An aspartate stands out on the surface this binder has to cover: a negative charge on a helix, with greasy side chains and small polar ones close by. It belongs to GrdX protein from Proteiniborus sp. DW1, the target here. The binder is a small helical protein of 89 residues. Every structure and every ranking below is a computed estimate, and nothing has been measured.

Target sequence: MEKVIITNNPLIKEKFASTYEVELYHKDYLGVLETVRDKIHLGHELLSHPLAGSIKPNETPYRTILISKNKKQLDMKSLTIIESAIETTKKFIANRPTPDWKDIALFDFQTVDLSLIENVLSNLI
Starting binder sequence: MSKKEIKKKIKELVKKQKDVFFRLYRLGLLTNDSKGLMEVAKENYEYAMKKLDKYEKMGADVESVKKEFKKSKKELLRFLAGLNPELLN

A model of the two together, with the target as the first chain:
């Protein structure tokens, strides 16, 4: 199945752009989820869970999600999952906004995010 | 895949695992998400062990690497749980 990586993590673009189709967005965590929701409405389906990895959505600033490249009819399963993920993320952010992390933490979050998507990609190949 | 290629892949896996665990240690000190970090550590460990099982089936000797990953996971999980004692249960 052809795949597209949707991310706000620049390390993903750096490491994978030569191997996979990567769309890097300059958006926050919630913005990435909303971008994926737009893709689902266009007929793309989720190939990874949007809240995969157990780091709280208001702690890490980075999210990387795998979707199908091919468009089909609206996948209601994907839409239900992404809407739930958006609602959960909004609740966490409303309770406590994402800290203004210094670069050392940002780079650590980026590397952990990369490791998680590498594991997902390895299982799909 | 040749034996030489498998040995290279194992070296890369060890380097990656050490780097990820180091960053989880550091994030444990910086964040209020020790529980989430412990789950990430477990997920990365389980995936790494599955890759080692695959290489073992291809003829590689992975016992010492498995032992090191088990020790490193145990140490990291104790460290993260120590940041929030209720996570020891």
């Amino acid at each position: 199945m052809e795949k597209v990586i949707i991310t706000n993590n620049p390390l993903i673009k750096e490491k994978f752009a030569s191997t996979y189709e990567v769309e890097l967005y300059h958006k926050d965590y919630l913005g990435v989820l909303e971008t994926v929701r737009d893709k689902i409405h266009l007929g793309h389906e989720l190939l990874s869970h949007p809240l995969a990895g157990s780091i709280k959505p208001n702690e890490t600033p980075y999210r990387t999600i795998l979707i199908s490249k091919n468009k089909k009819q609206l996948d209601m399963k994907s839409l239900t999952i992404i809407e739930s993920a958006i609602e959960t993320t909004k609740k966490f952010i409303a309770n406590r906004p994402t800290p203004d992390w210094k670069d050392i933490a940002l780079f650590d979050f980026q590397t952990v995010d990369l490791s998680l998507i590498e594991n997902v990609l390895s299982n799909l190949i | 895949m040749s034996k030489k290629e498998i040995k290279k892949k194992i070296k890369e896996l060890v380097k990656k695992q050490k780097d990820v665990f180091f960053r989880l240690y550091r994030l444990g000190l910086l964040t209020n998400d020790s529980k989430g970090l412990m789950e990430v550590a477990k997920e990365n460990y389980e995936y790494a062990m599955k890759k080692l099982d695959k290489y073992e089936k291809m003829g590689a000797d992975v016992e010492s690497v498995k032992k090191e990953f088990k020790k490193s996971k145990k140490e990291l999980l104790r460290f993260l749980a120590g940041l929030n004692p209720e996570l020891l249960n």

The aspartate is the target's Asp108. In the starting model, two arginines on the binder's helix 1, Arg23 and Arg26, form salt bridges with it. Leu24, Leu27 and Leu30 on the same helix cover the target's Val112, Ala105 and Phe109. A loop carrying Thr31 and Asp33 reaches the target's Trp101, Lys56 and Glu59, and helix 2 runs past Ser54 and Ile55 toward Asn119 and Ser122. Each mutant below makes three changes to the parent sequence, meaning the best design so far.

The opening mutant combines E39D, V40M and K50R, all on helix 2. In the parent sequence, Glu39 rests against the target's Ser54, Val40 against Ile55, and Lys50 has no steady contact. One would expect the E39D, V40M, K50R variant to bind the target more weakly than the parent sequence, which stays in place. Asp39 keeps Ser54, Met40 spreads over Ser54, Ile55, Val112 and Leu116, and Arg50 only grazes Asn123. Asp33 loses its contact with Glu59, but the contacts do not really explain the drop.

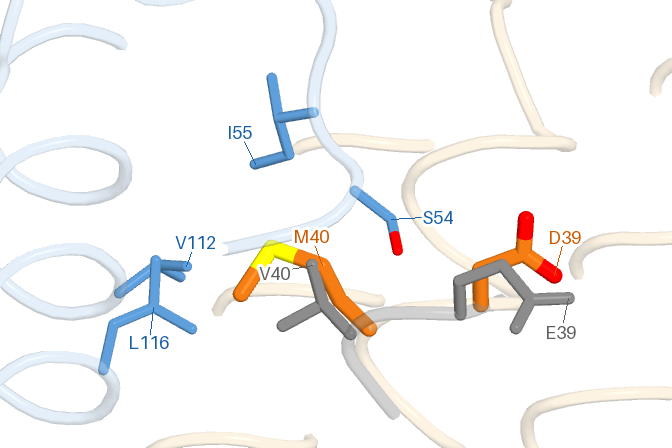
Close-up of E39D and V40M near the target's Ser54, Ile55, Val112 and Leu116, with the old side chains gray, the new ones orange and the target's residues blue. These views use one predicted model apiece and draw its polar contacts as dashes; only those that persist from model to model count as bonds in the text.

The next mutant carries L30D, D33Q and L37E. Leu30, on helix 1, covers the target's Ala105; Asp33 hydrogen-bonds to the backbone of Lys56 and touches Glu59; Leu37, on helix 2, sits on Ile55. As long as L30D, D33Q and L37E are included, the binder is predicted to fall far behind the parent sequence, which is kept. The model settles on no trustworthy placement, so no new contacts can be read. Two acidic groups replacing greasy ones probably suit Ala105 and Ile55 badly.

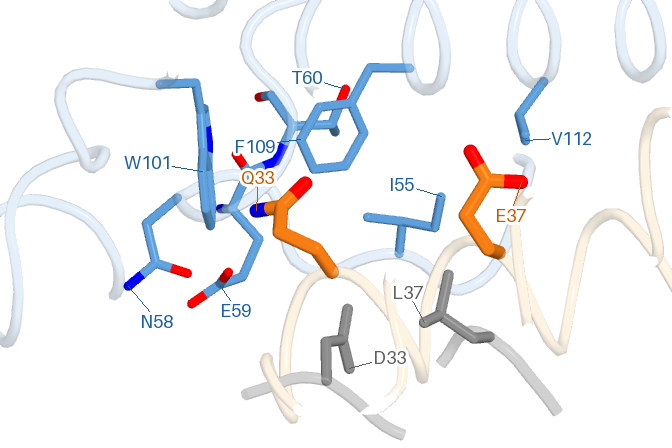
D33Q and L37E, with the variant laid onto the earlier design's pose, near the target's Ile55, Glu59, Trp101 and Phe109.

Now come L27N, T31L and E43S. Leu27 nestles among the target's Ala105, Asp108 and Phe109, Thr31 lies against Trp101 and Phe109, and Glu43, on helix 2, just grazes Gly53 and Leu116. In the predicted ranking, the set L27N, T31L, E43S stands far below the parent sequence, which is unchanged. Again the placement is too uncertain to read. Polar Asn27 is likely a poor partner for Ala105 and Phe109, though the other two changes may contribute.

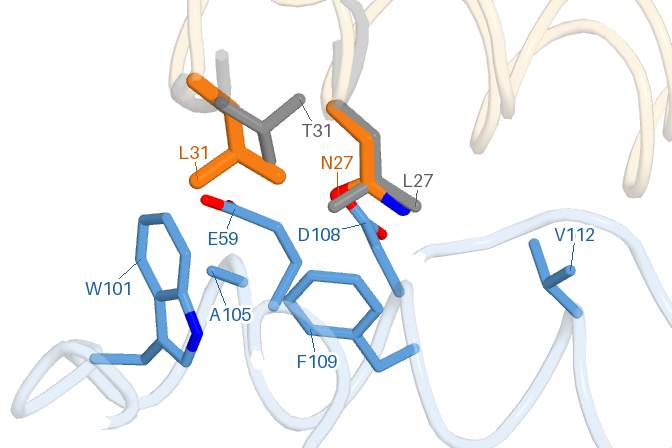
L27N and T31L, with the variant laid onto the earlier design's pose, near the target's Trp101, Ala105, Asp108 and Phe109.

Another mutant brings D33F, G36N and N44T. Asp33 holds the backbone of the target's Lys56, while Gly36 and Asn44, both on helix 2, make only light contact, with Ser54 and Ile55 and with Ser115 and Asn119. With D33F, G36N and N44T, the binder is expected to bind less tightly, and the parent sequence stands. Phe33 turns to Glu59, Arg96 and Trp101, Asn36 gains a hydrogen bond to Glu59, and Thr44 touches nothing steadily. Phenylalanine's side chain cannot replace the hydrogen bond that Asp33 made, which may be part of the cost.

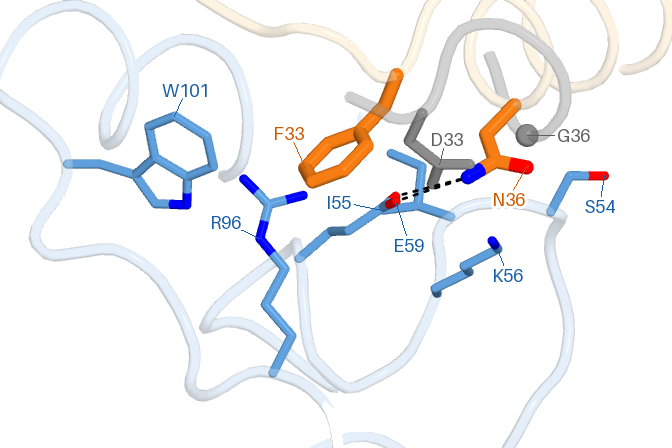
D33F and G36N near the target's Ser54, Lys56, Glu59, Arg96 and Trp101.

T31R, D33Q and Y47E come together next. Thr31 touches the target's Trp101 and Phe109, Asp33 binds the Lys56 backbone, and Tyr47, on helix 2, covers Asn119 and Ser122 with a hydrogen bond to Ser122. One would expect the T31R, D33Q, Y47E variant to bind the target much more weakly than the parent sequence, which is retained. Arg31 does form a salt bridge with Glu59, and Glu47 a hydrogen bond to Asn123. But Gln33 barely reaches Lys56, and Leu37 leaves Ile55, so the new polar links probably do not repay what is lost.

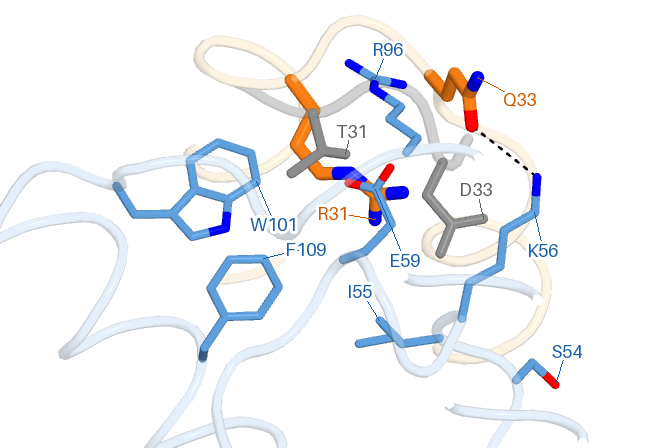
T31R and D33Q near the target's Lys56, Glu59, Trp101 and Phe109.

The following mutant has R26M, L27V and Y47T. Arg26 pairs with the target's Asp108 and lies along Ile104, Leu27 fills the space by Ala105, Asp108 and Phe109, and Tyr47 covers Asn119 and Ser122. As long as R26M, L27V and Y47T are included, the binder is predicted to trail the parent sequence by a wide margin, so nothing is carried forward. No reliable pose emerges. Met26 has no charge to offer Asp108, a plausible contributor alongside two smaller side chains.

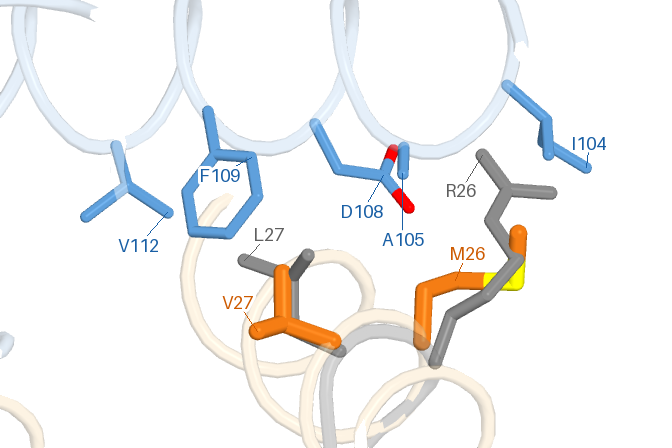
R26M and L27V, with the variant laid onto the earlier design's pose, near the target's Ile104, Ala105, Asp108 and Phe109.

D33E, L37Y and E39D form another set. Asp33 holds the target's Lys56, Leu37 covers Ile55, and Glu39 rests on Ser54. Against the parent sequence, the set D33E, L37Y, E39D is modelled as far inferior, and the parent remains. The binder shifts to a different pose: Tyr37 now meets Ser115, with a hydrogen bond, and Leu116, while Glu33 and Asp39 find no steady partner. The bulkier, more polar tyrosine may not fit where leucine met Ile55.

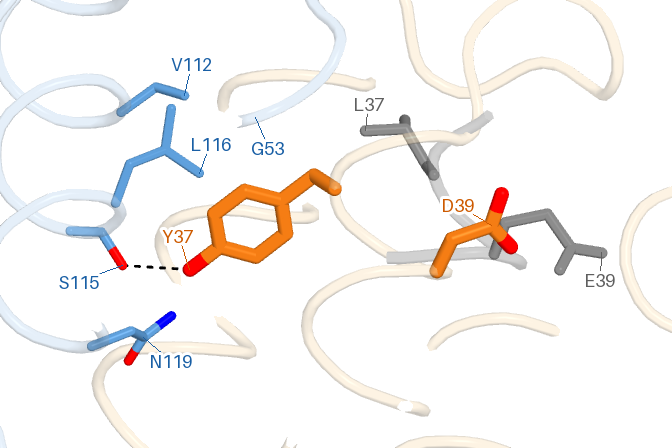
L37Y and E39D, with the old binder laid onto the new pose, near the target's Gly53, Ser115, Leu116 and Asn119.

The next changes are V20L, R23Y and D33S. Val20, on helix 1, only brushes the target's Ser115; Arg23 has its salt bridge with Asp108 and a hydrogen bond to Thr111; Asp33 holds Lys56. With V20L, R23Y and D33S, the binder is expected to bind far less tightly, and the parent sequence is kept. Leu20 gains Val112 and Ser115, Tyr23 touches Phe107 and Thr111, and Ser33 hydrogen-bonds to Glu59. Tyrosine cannot supply the positive charge that faced Asp108, and Lys16 also loses its salt bridge with Glu118.

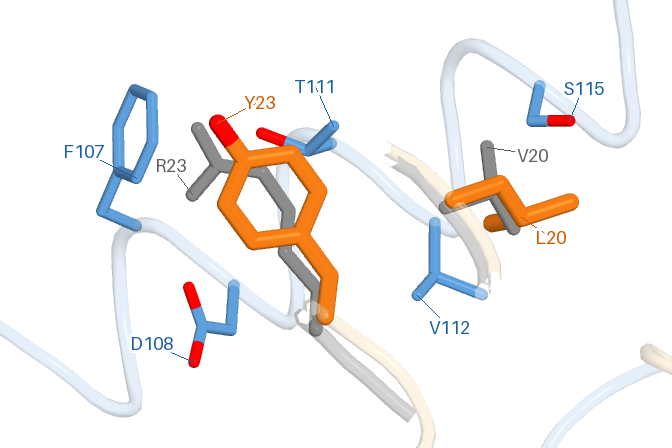
V20L and R23Y near the target's Phe107, Asp108, Thr111, Val112 and Ser115.

Another mutant pairs L27A with T31F and D33R. These replace the leucine beside the target's Ala105, Asp108 and Phe109, the threonine on Trp101 and Phe109, and the aspartate linked to Lys56. One would expect the L27A, T31F, D33R variant to bind the target much more weakly than the parent sequence, which does not change. The model is unsure of the pose. Alanine probably leaves too little greasy surface at position 27, but the loop changes cannot be separated from it.

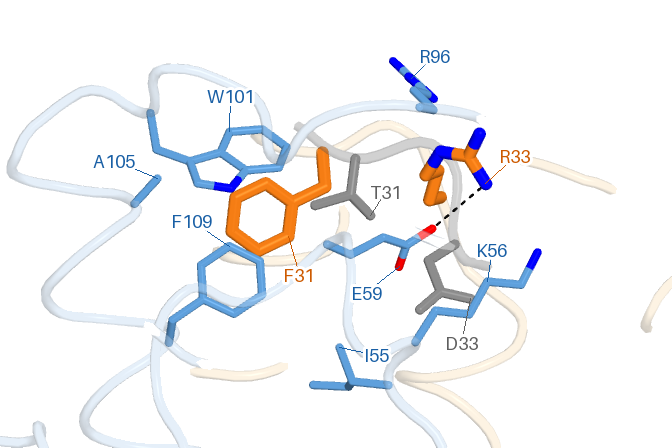
T31F and D33R near the target's Lys56, Glu59, Trp101 and Phe109.

L24R, L37K and E43N follow. Leu24, on helix 1, covers the target's Val112, Leu37 covers Ile55, and Glu43 grazes Gly53 and Leu116. As long as L24R, L37K and E43N are included, the binder is predicted to do far worse than the parent sequence, which holds its place. There is no dependable pose to inspect. Charged side chains are likely unwelcome against Val112 and Ile55.

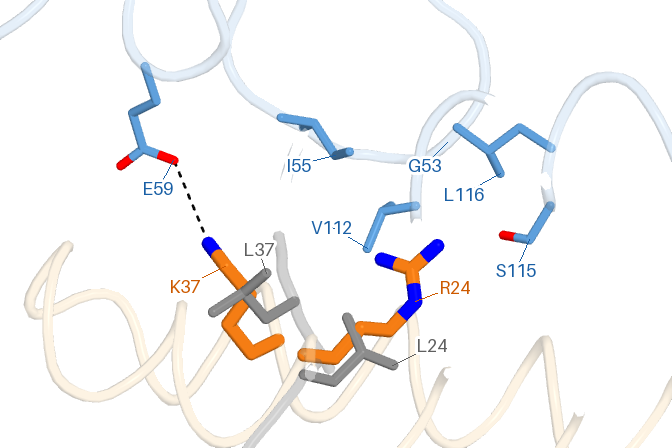
L24R and L37K near the target's Ile55, Val112, Ser115 and Leu116.

The mutant after that combines K16F, E46Q and K50R. Lys16, on helix 1, has a salt bridge with the target's Glu118; Glu46 and Lys50, on helix 2, have no steady contact. In the predicted ranking, the set K16F, E46Q, K50R stands above the parent sequence and becomes the new parent. Phe16 lies on Leu114 and Ser115, and Arg50 hydrogen-bonds to Asn119, Ser122 and Asn123, while Gln46 still touches nothing. Val40 also gains Val112. Greasy contact at position 16 may outweigh the lost salt bridge, though Arg50 could share the credit.

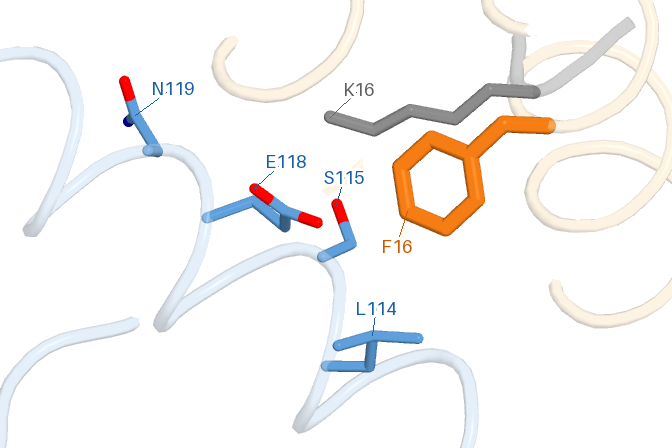
K16F near the target's Leu114, Ser115, Glu118 and Asn119.

From this parent come F16E, V40K and Y47K. Phe16 covers the target's Leu114 and Ser115, Val40 covers Ile55, Val112 and Leu116, and Tyr47 covers Glu118, Asn119 and Ser122. With F16E, V40K and Y47K, the binder is expected to bind far less tightly, so the parent sequence stays. The pose is not trustworthy. Three charged side chains replace greasy or aromatic ones, and Lys40 in particular seems ill suited to Ile55, Val112 and Leu116.

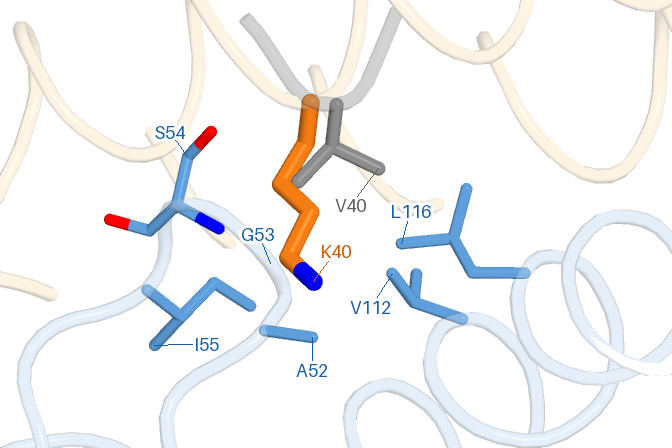
V40K near the target's Ser54, Ile55, Val112 and Leu116.

E39D returns, now with K66R and N84D. Glu39 rests on the target's Ser54, while Lys66, on helix 3, and Asn84, in a loop, are away from the interface. One would expect the E39D, K66R, N84D variant to bind the target about as tightly as the parent sequence, which is kept. Asp39 still touches Ser54 and adds a hydrogen bond to it; the other two still touch nothing. Aspartate and glutamate share a charge, which fits so small an effect.

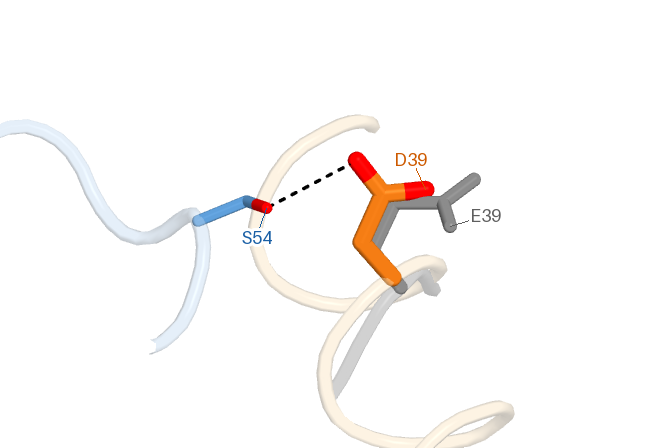
E39D near the target's Ser54.

Next are D19E, R23T and V40I. Asp19, on helix 1, brushes the target's Thr111, Arg23 pairs with Asp108, and Val40 covers Ile55, Val112 and Leu116. As long as D19E, R23T and V40I are included, the binder is predicted to underperform the parent sequence, which remains. Glu19 settles on Thr111 and Ile40 keeps all three of valine's partners. Thr23 still touches Asp108 but has no charge to pair with it, a likely weakness, and Leu24, Arg26 and Leu27 each lose a contact.

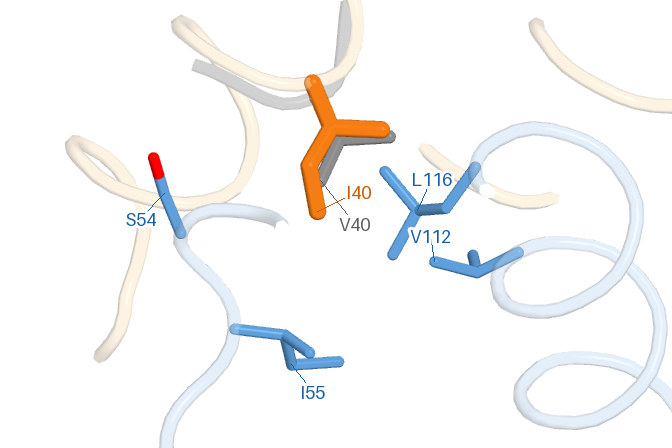
V40I near the target's Ser54, Ile55, Val112 and Leu116.

L27M, Y47F and R50K make up another mutant. Leu27 sits by the target's Ala105, Asp108 and Phe109, Tyr47 by Glu118, Asn119 and Ser122, and Arg50 hydrogen-bonds to Asn119, Ser122 and Asn123. Against the parent sequence, the set L27M, Y47F, R50K is modelled as far inferior, and it is dropped. Met27 trades Ala105 for Val112, Phe47 keeps only Asn119, and Lys50 has no steady contact. The lost polar contacts around Asn119 and Ser122 may matter, but the three changes cannot be told apart.

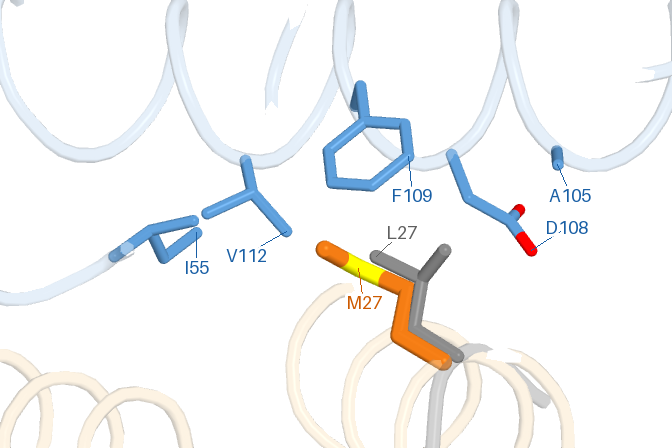
L27M near the target's Ala105, Asp108, Phe109 and Val112.

G36D, V40M and N44H all fall on helix 2. Gly36 barely meets the target's Ser54 and Ile55, Val40 covers Ile55, Val112 and Leu116, and Asn44 hydrogen-bonds to Ser115. With G36D, V40M and N44H, the binder is expected to bind more tightly, and this mutant becomes the parent sequence. Asp36 forms a salt bridge with Lys56, Met40 extends to Gly53 and Ser54, and the backbones of both hydrogen-bond to Ser54. His44 keeps Ser115. Asp33 loses Lys56 and now lies near the like-charged Glu59. The new charge pairing probably helps, with the larger Met40 a possible partner in the gain.

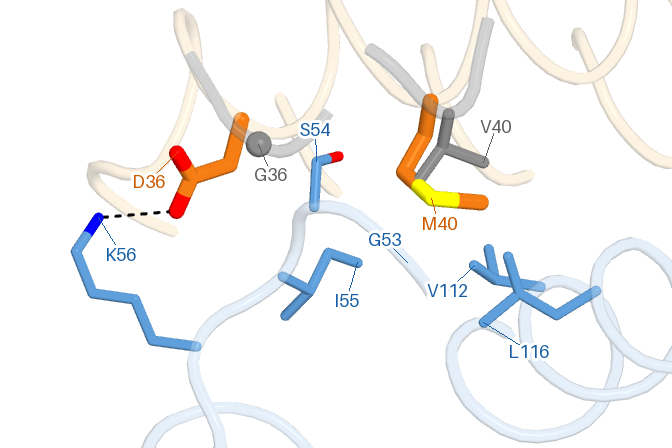
G36D and V40M near the target's Gly53, Ser54, Ile55, Lys56, Val112 and Leu116.

On this parent, the changes are R26N, D36E and E43I. Arg26 pairs with the target's Asp108 and touches Ile104, Asp36 pairs with Lys56, and Glu43 grazes Gly53, Ser54, Leu116 and Asn119. One would expect the R26N, D36E, E43I variant to bind the target much more weakly than the parent sequence, which is retained. None of the three new side chains has a steady contact. Asn26 lacks the charge that met Asp108, and Glu36, though still acidic, does not keep Lys56.

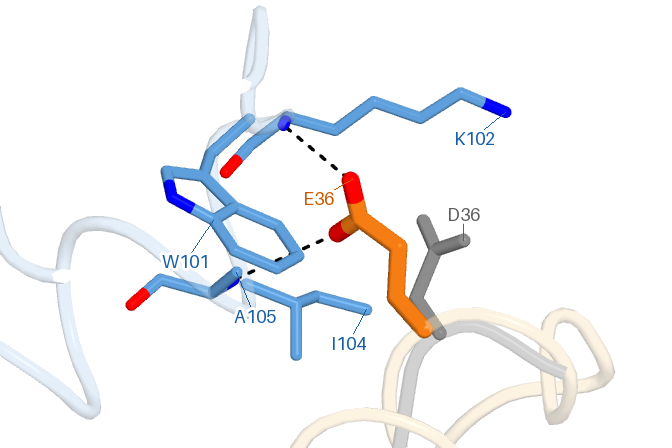
D36E, with the old binder laid onto the new pose, near the target's Trp101, Lys102, Ile104 and Ala105.

The mutant that follows has D19N, R26K and E43G. Asp19 brushes the target's Thr111, Arg26 pairs with Asp108 and lies on Ile104, and Glu43 makes only its light contacts. As long as D19N, R26K and E43G are included, the binder is predicted to fall far short of the parent sequence, which stands. No reliable pose appears. Lys26 keeps the positive charge, so charge alone does not explain the result, and the contacts give no clearer answer.

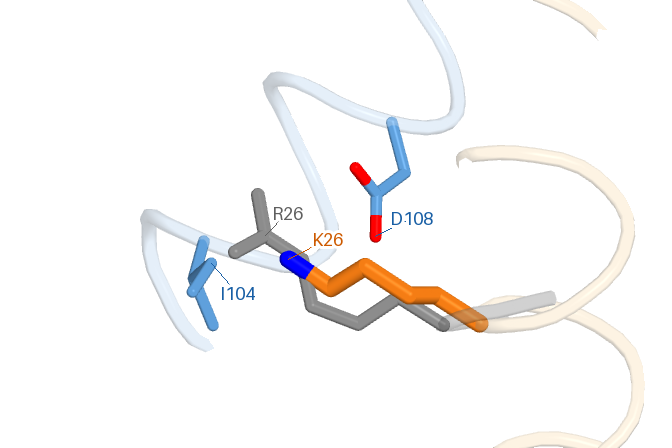
R26K near the target's Ile104 and Asp108.

That completes the series. The best design overall carries K16F, E46Q, K50R, G36D, V40M and N44H, and it is predicted to bind better than the starting binder.

Best binder sequence: MSKKEIKKKIKELVKFQKDVFFRLYRLGLLTNDSKDLMEMAKEHYQYAMRKLDKYEKMGADVESVKKEFKKSKKELLRFLAGLNPELLN

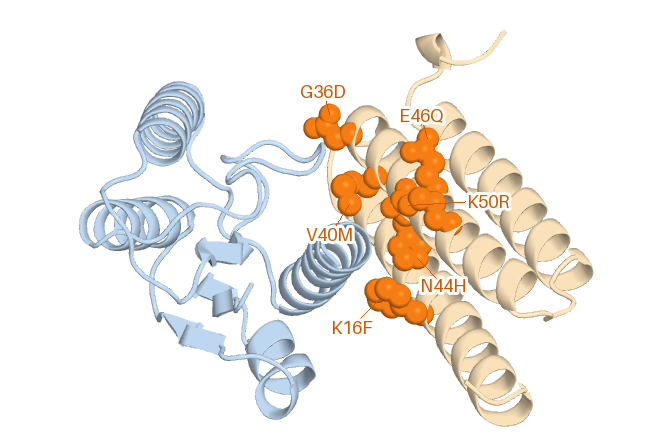
The whole complex, with the target pale blue, the binder pale orange and the side chains that differ from the start shown as orange spheres.

What does this target want from a binder? Because changes always arrive in threes, these lessons are leanings, not proofs. Around the target's Asp108, the predictions favor arginine at positions 23 and 26; tyrosine and threonine at 23, and methionine, asparagine and even lysine at 26, all appear in weaker mutants. Leucine is favored at 24, 27, 30 and 37, facing Val112, Ala105, Phe109 and Ile55. Charged replacements there always come with large predicted losses, and at 27 so do alanine, valine and methionine.

Near Leu114 and Ser115, phenylalanine at 16 looks better than lysine or glutamate. Position 40 wants a greasy side chain: methionine appears in both a weaker and a stronger mutant, so its value seems to depend on its company, while lysine looks poor. At 36, aspartate facing Lys56 is favored over asparagine or the longer glutamate. Tyrosine at 47 is worth keeping, as is arginine at 50, though arginine there also appears in one weaker mutant. Position 39 seems to accept either acid.

In the loop, every replacement of Thr31 or Asp33 sits in a weaker mutant, so leaving both alone is the safer choice, even though Asp33 ends up near the target's Glu59. Above all, the predictions advise against putting charge where the target is greasy and against removing the arginines that face Asp108.